Mutations in a minibinder against a Neisseriaceae HEPN domain-containing protein

The target was a HEPN domain-containing protein from Neisseriaceae.

Target sequence: MIQPQDFLDFARSLPRDNETDDRVCIGRAYYAAMHKALEYAVESDYQYDHKEAGGTHSNLILYFEQQDGEALLVVADLLKKLKRKRTQADYRLDRNIYSNEAVQVLKYAETIFNELE

Starting binder sequence: MSDREARKLELVFEALDQLSPELRAEFNRRFNALVERRGEDAALQVLISLLELPEEQAEARLRSAGFSPDLARQLARQVVRVRAEDERRQAQ

Here is the predicted structure of the unmutated complex.
């Protein structure tokens, strides 16, 4: 049994010695943040439907966008930034990924964890 | 990191895309070295600060952070250019 924090710790432990490493780090940090956000949302009032393939992460982001309070709106904004970075890392093989981007993504994920306790 | 700071880092990406492949590879090495010397937060703040400085001061900031003279000059030039373009887009 593992927790969202275990995914974040793993992402932080990954090497960042080249672009391939950075792309992997970005993907794992994204997943850690999404797992943390999903855990928080389900414990509140989010209706997670395992049968709705596609858009699951977009639906989670929308949930946070509709919440009251500065902390949850920050989470929504950072999840959107993370999703964009992960999409670039996974699909844009012709795009440059710079060394600071993996660092930025880790900071976004860590901020989400802090905002959600 | 604030939404404003994240926006500034996106402009740094636009500036980096204007550099030669050789200078882009050098940026990656120098940024990683900066992280090792001063930590991640300090390294990111160097990049964010470039968007707040005149070209000559941005170049000096990069040189002080350990970027080579050519990379510091070229990146500072592109940062100022993309900042001006972004300001024009915001004014419309």
């Amino acid at each position: 049994m593992i927790q969202p924090q275990d995914f974040l710790d793993f992402a932080r432990s990954l090497p960042r010695d080249n672009e391939t490493d950075d792309r992997v780090c970005i993907g794992r940090a994204y997943y850690a943040a999404m797992h943390k956000a999903l855990e928080y949302a389900v414990e509140s009032d989010y209706q997670y439907d395992h049968k709705e393939a596609g858009g699951t992460h977009s639906n989670l982001i929308l949930y946070f966008e509709q919440q009251d309070g500065e902390a949850l709106l920050v989470v929504a904004d950072l999840l959107k930034k993370l999703k964009r970075k992960r999409t670039q890392a996974d699909y844009r093989l012709d795009r440059n990924i710079y060394s600071n981007e993996a660092v930025q993504v880790l900071k976004y994920a860590e901020t989400i964890f802090n905002e959600l306790e | 990191m604030s939404d404003r700071e994240a926006r500034k880092l996106e402009l740094v990406f636009e500036a980096l895309d204007q550099l030669s492949p050789e200078l882009r590879a050098e940026f990656n090495r120098r940024f990683n070295a900066l992280v090792e010397r001063r930590g991640e937060d300090a390294a990111l703040q160097v990049l964010i600060s470039l968007l707040e400085l005149p070209e000559e001061q941005a170049e000096a900031r990069l040189r002080s952070a350990g970027f080579s003279p050519d990379l510091a000059r070229q990146l500072a030039r592109q940062v100022v250019r993309v900042r001006a373009e972004d300001e024009r887009r915001q004014a419309q």

All structures and binding changes described here were computed predictions, not measurements.

1. The first candidate carried F13Y in helix 1 of the binder, where F13 had rested against target K85, N100, E101 and Q104. Predicted recognition of the target improved over the starting design, and the mutation was kept. Y13 still packed against N100 and E101 and formed hydrogen bonds to N100 and Q104. Its hydroxyl probably suited these polar amides, while the ring preserved part of the packing.

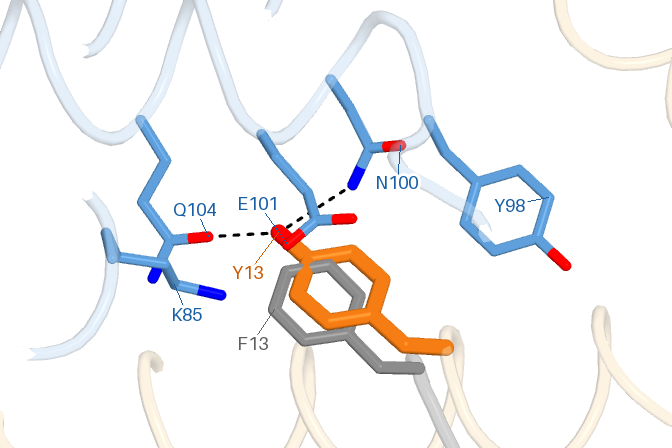
Binder F13Y, with the old side chain gray, the new one orange, and target K85, Y98, N100, E101 and Q104 blue. Only one of the repeated predictions is pictured each time, with dashes for its possible hydrogen bonds; the text goes by what most predictions agree on, which may be fewer bonds.

2. D3Y+E10Y+N28Y replaced three polar binder residues. D3 had formed a salt bridge with target K81 near the like-charged D77, E10 had paired with target K85, and N28, in helix 2, had touched target Y98 and hydrogen-bonded to S99. Predicted binding was far worse than that of the best design so far. No reliable bound arrangement emerged, and the loss could not be assigned to any one mutation.

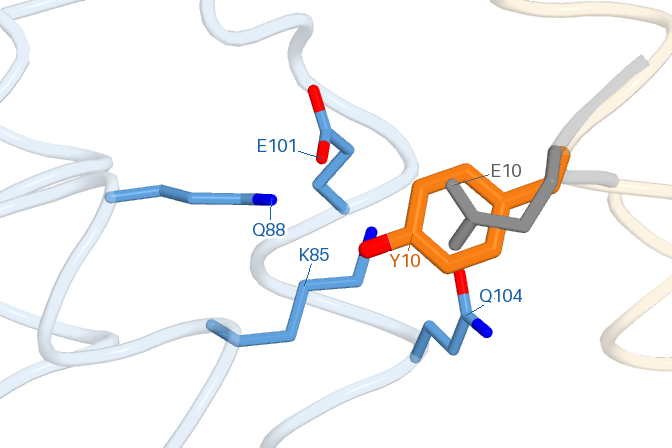
Binder E10Y, overlaid on the earlier pose, with target K85, Q88, E101 and Q104.

3. E10Y alone replaced the binder glutamate that paired with target K85. Here the mutation sharply lowered modelled binding, and the binder could not be placed with confidence. The design at this stage may have depended on that salt bridge, which an uncharged tyrosine cannot form.

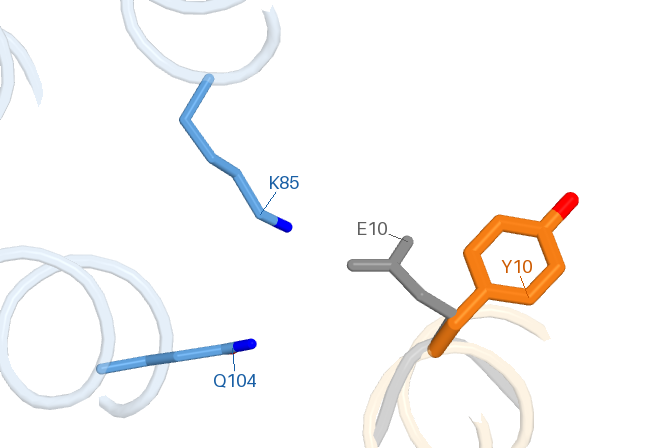
Binder E10Y, overlaid on the earlier pose, with target K85 and Q104.

4. E10L exchanged the same partner of target K85 for an aliphatic side chain. The expected strength of binding shrank greatly, again without a dependable pose. Since leucine fared like tyrosine, loss of the carboxylate was a likelier cause in this design than the bulk of a ring.

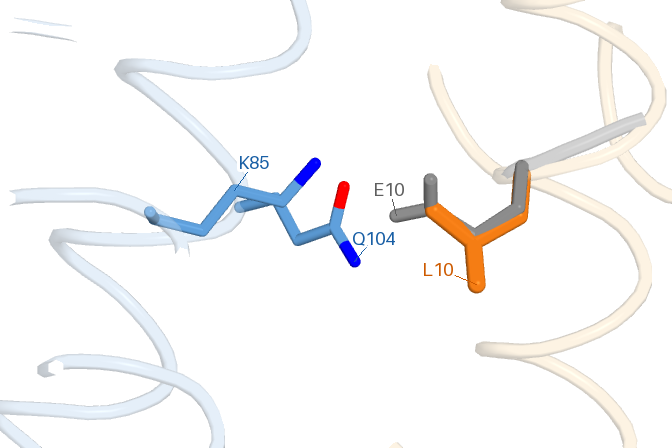
Binder E10L, overlaid on the earlier pose, with target K85 and Q104.

5. D3A+D17E altered both ends of helix 1. Binder D3 had lain near target D77 and K81, and D17 had hydrogen-bonded to target loop residues N96 and Y98. The candidate was predicted to be a far better binder, and both mutations were carried forward. A3 only grazed D77, while E17 retained hydrogen bonds to both loop residues and packed against Y98. Binder M1 gained contacts with target K107 and T111, and binder A6 with K81. Relief of charge repulsion and the longer reach of glutamate could each have helped, but they were not tested separately.

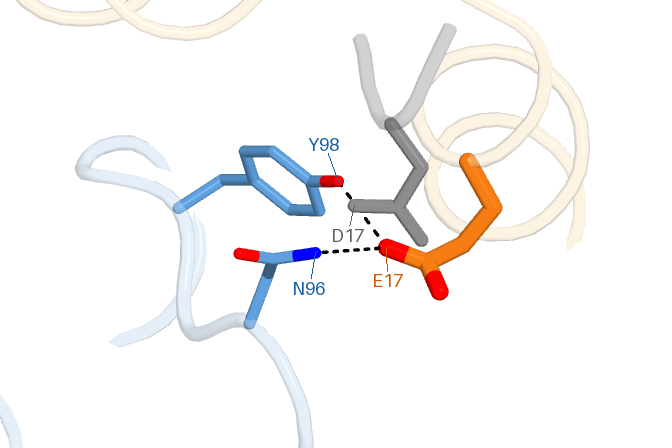
Binder D17E with target N96 and Y98.

6. E40K reversed a charge in helix 3, where binder E40 had formed salt bridges with target R12, R16 and K107 and touched V103. Predicted recognition was far poorer than in the best design so far, and the complex was left uncertain. The basic patch that attracted glutamate probably repelled lysine.

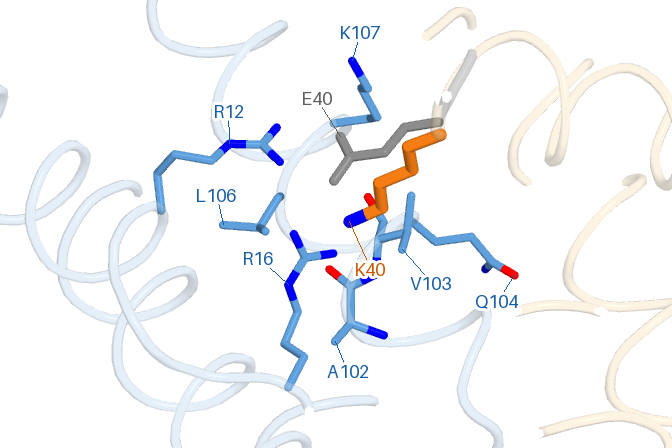
Binder E40K, overlaid on the earlier pose, with target residues including R12, R16, V103 and K107.

7. E10Y+E17D changed binder E10, which by now contacted target K81, K85 and Y108, and binder E17, which held target N96 and Y98. Computed binding was on par with that of the best design so far, and the pair was not adopted. The binder shifted: Y10 lay against K81 with a backbone hydrogen bond to Y108, D17 merely brushed K81, and A3 reached target V74 and E115. These new contacts may have offset the lost salt bridge, suggesting that the need for E10 depended on the surrounding sequence.

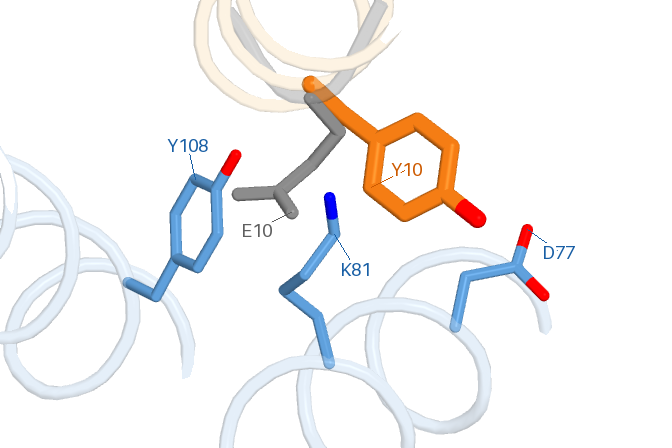
Binder E10Y in the new pose, old binder superimposed, with target D77, K81 and Y108.

8. E10Q+F31K neutralized the binder's partner for target K85 and replaced a helix 2 ring that had rested on target S99 and N100. Here the mutations greatly lowered predicted binding, leaving no trustworthy pose. The lost charge pair, the exchange of a packed ring for a flexible cation, or both may have been responsible.

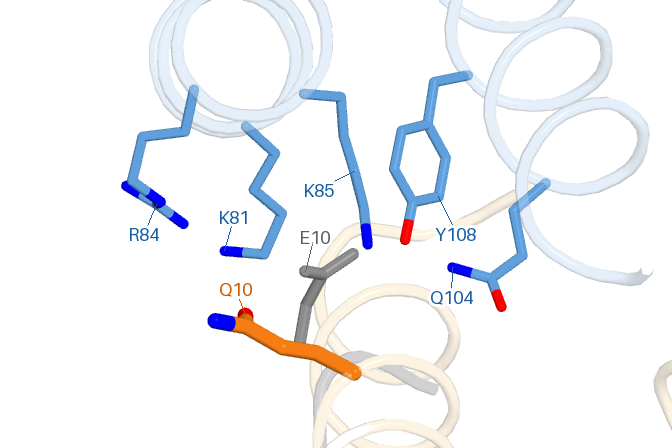
Binder E10Q, overlaid on the earlier pose, with target K81, R84, K85, Q104 and Y108.

9. The next candidate was M1Q+L16V+N28D. Binder M1 had contacted target K107, Y108 and T111, L16 had touched target Y98, and N28 had engaged Y98 and S99. The predicted strength of binding declined. In a shifted pose, D28 hydrogen-bonded to target S99 and N100, but Q1 and V16 made no lasting contact. Lost nonpolar packing may have outweighed the added polar bonding, although no mutation was isolated.

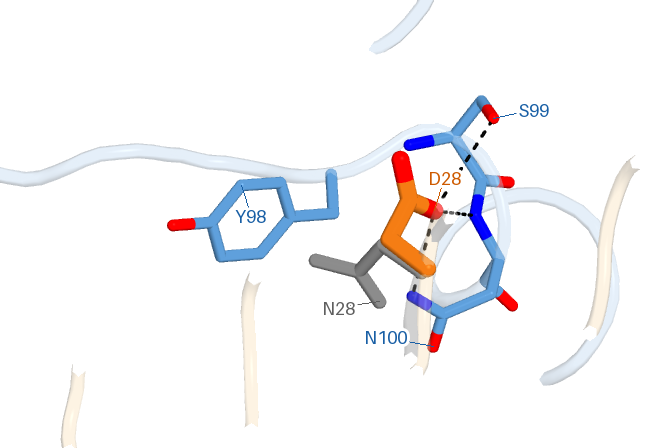
Binder N28D in the new pose, old binder superimposed, with target Y98, S99 and N100.

10. R7W+E10Q removed two charges from helix 1, where binder R7 had scarcely reached target K81 and E10 had contacted target K81, K85 and Y108. The candidate was modelled as a worse binder. The pose moved, with W7 against target D77 and Q10 against L78, K81 and Y108. The new packing apparently did not make up for the lost salt bridge and other displaced contacts.

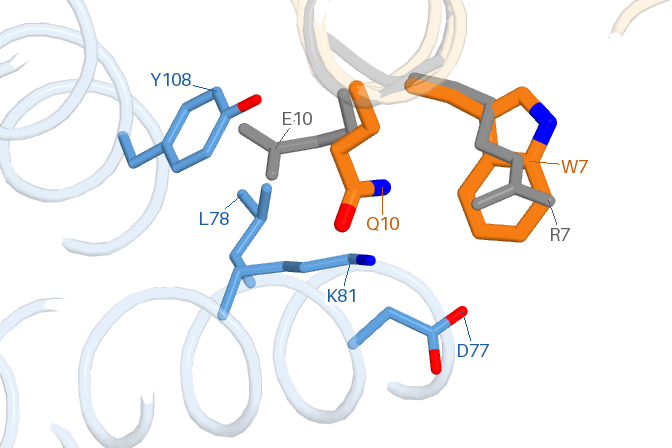
Binder R7W+E10Q in the new pose, old binder superimposed, with target D77, L78, K81 and Y108.

11. L9T+F31T+L44Y altered hydrophobic residues on three binder helices. L9 had leaned on target Q104, F31 on S99 and N100, and L44 on V103, Q104 and K107. Predicted recognition was far poorer than in the best design so far, with no well-defined placement. The smaller threonines may have left gaps, or tyrosine may have crowded its site.

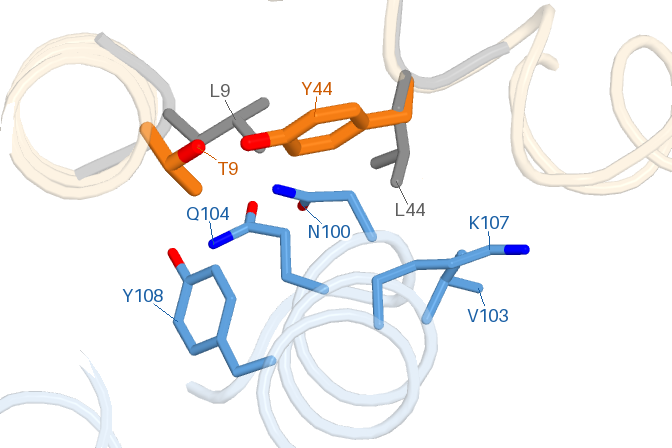
Binder L9T+L44Y, overlaid on the earlier pose, with target N100, V103, Q104, K107 and Y108.

12. P21E replaced a proline in binder helix 2 that had no consistent contact with the target. Predicted binding was better than that of the best design so far, and the mutation was retained. E21 hydrogen-bonded to target N96 and Y98 and lay against the Y98 ring. The binder also shifted, bringing A3 to target V74 and E115 and taking M1 and A6 off target Y108. Similar shifts had brought no gain in candidates 7 and 9, so the new loop contacts were the likelier explanation.

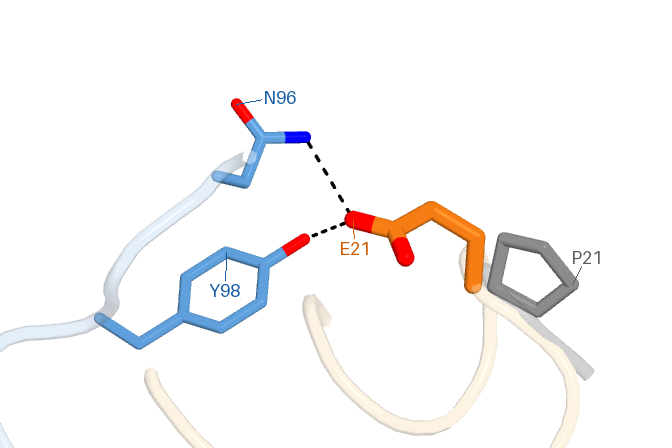
Binder P21E in the new pose, old binder superimposed, with target N96 and Y98.

13. A6T+E21A+F31L changed binder A6, now against target L78 and T111, E21, bonded to target N96 and Y98, and F31, now on target N100 and V103. Here the mutations steeply lowered computed binding, and no credible pose remained. Alanine could not supply the side-chain hydrogen bonds of E21, but added bulk at position 6 or loss of the ring at 31 could also have contributed.

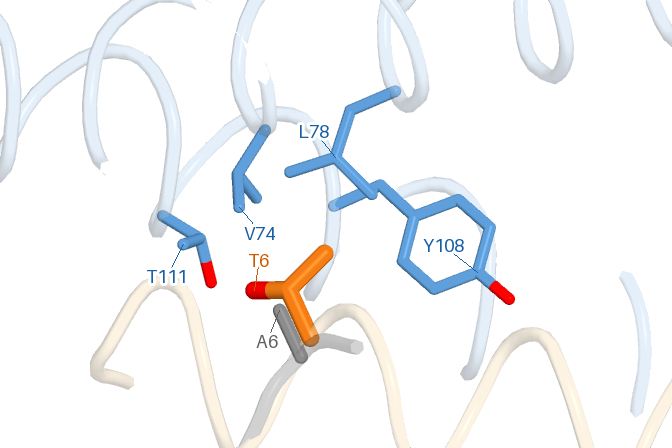
Binder A6T, overlaid on the earlier pose, with target V74, L78, Y108 and T111.

14. F31M+L44M put methionines where binder F31 had covered target N100 and V103, and binder L44 had covered V103 and K107. The expected strength of binding fell greatly, and the binder's position was unresolved. Both sites stayed nonpolar, suggesting that side-chain shape mattered at one or both.

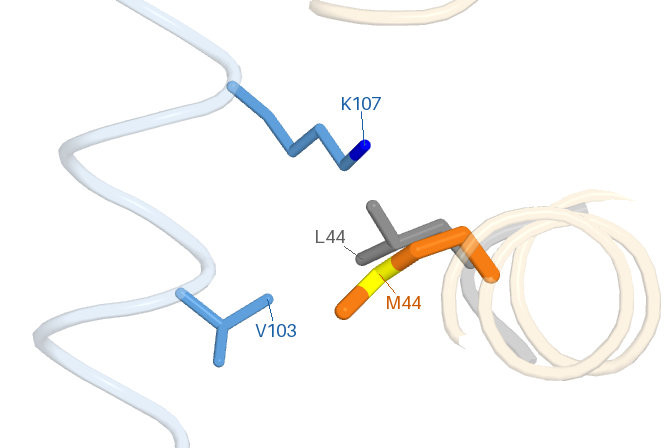
Binder L44M with target V103 and K107.

15. F27L+F31N removed neighboring rings from binder helix 2. Both had contacted target N100, and F31 had also met V103. The candidate was predicted to be a far worse binder. L27 and N31 only skimmed N100, and binder A6 lost target L78. The smaller side chains probably could not fill the space the rings had occupied.

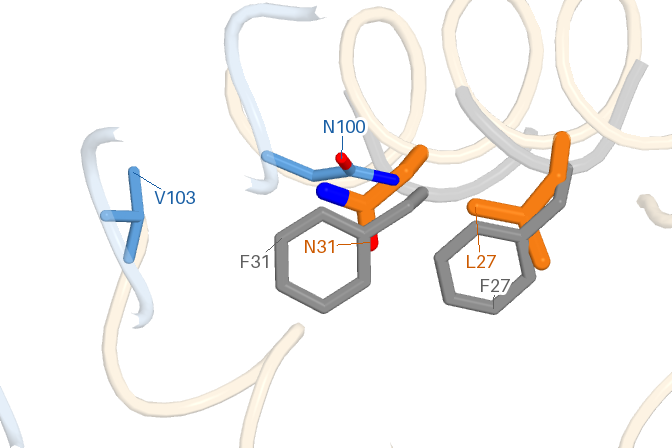
Binder F27L+F31N with target N100 and V103.

16. L44V+L51A+Q90R shortened binder L44, which had touched target V103 and K107, and changed L51 in helix 3 and Q90 in helix 5, neither in regular contact with the target. Predicted recognition improved over the best design so far, and all three mutations were kept. V44 retained only K107, while A51 and R90 still lacked stable contacts. Elsewhere, binder R7 left the like-charged target K81 to pair with target E70, and binder E14 lost its salt bridge to K81. This rearrangement may have helped, but contacts at the mutated sites did not explain the gain.

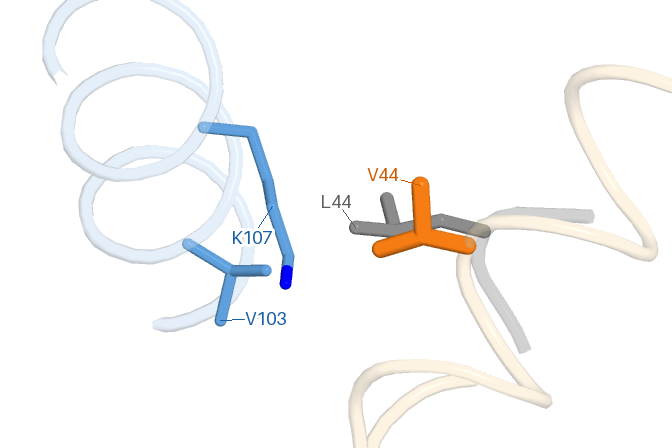
Binder L44V with target V103 and K107.

The best design overall was candidate 16, carrying D3A+F13Y+D17E+P21E+L44V+L51A+Q90R. Its interface was modelled with confidence, and its predicted binding was far better than that of the starting design.

Final binder sequence: MSAREARKLELVYEALEQLSEELRAEFNRRFNALVERRGEDAAVQVLISLAELPEEQAEARLRSAGFSPDLARQLARQVVRVRAEDERRRAQ

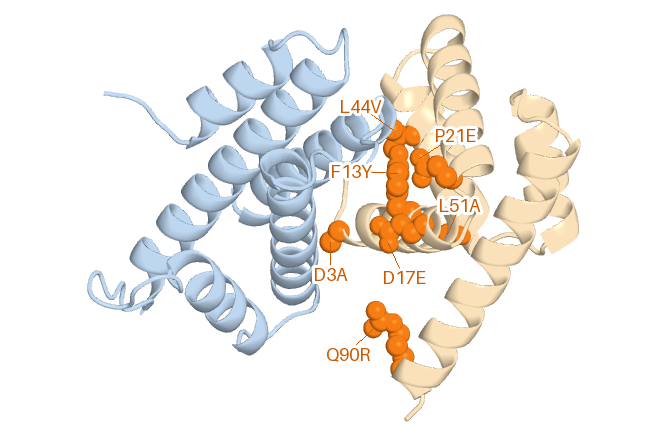
The final complex, with the target pale blue, the binder pale orange and side chains that differ from the start as orange spheres.

The predictions favored a binder that met target N96 to N100 with hydrogen-bonding side chains: tyrosine at binder position 13, glutamate at 21, and asparagines at 28 and 32. Beside these, they favored phenylalanines at 27 and 31, together covering target N100 and V103. Small or aliphatic binder residues completed the packing, with A3 on target V74 and E115, A6 on L78 and T111, M1 and L9 on Y108, and V44 on K107. Binder E17 arrived with a large predicted gain but was not among the final contacts.

The predictions also favored complementary charges. Binder E10, E40 and D41 faced target K81, R16 and K107, respectively, and binder R7 faced target E70 and D77. They argued against a positive charge at binder position 40 and against removing E10, which was tolerated only once, in a shifted pose. Every candidate that replaced binder F31 was predicted to bind far worse, so keeping that ring appeared prudent, although it was never mutated alone.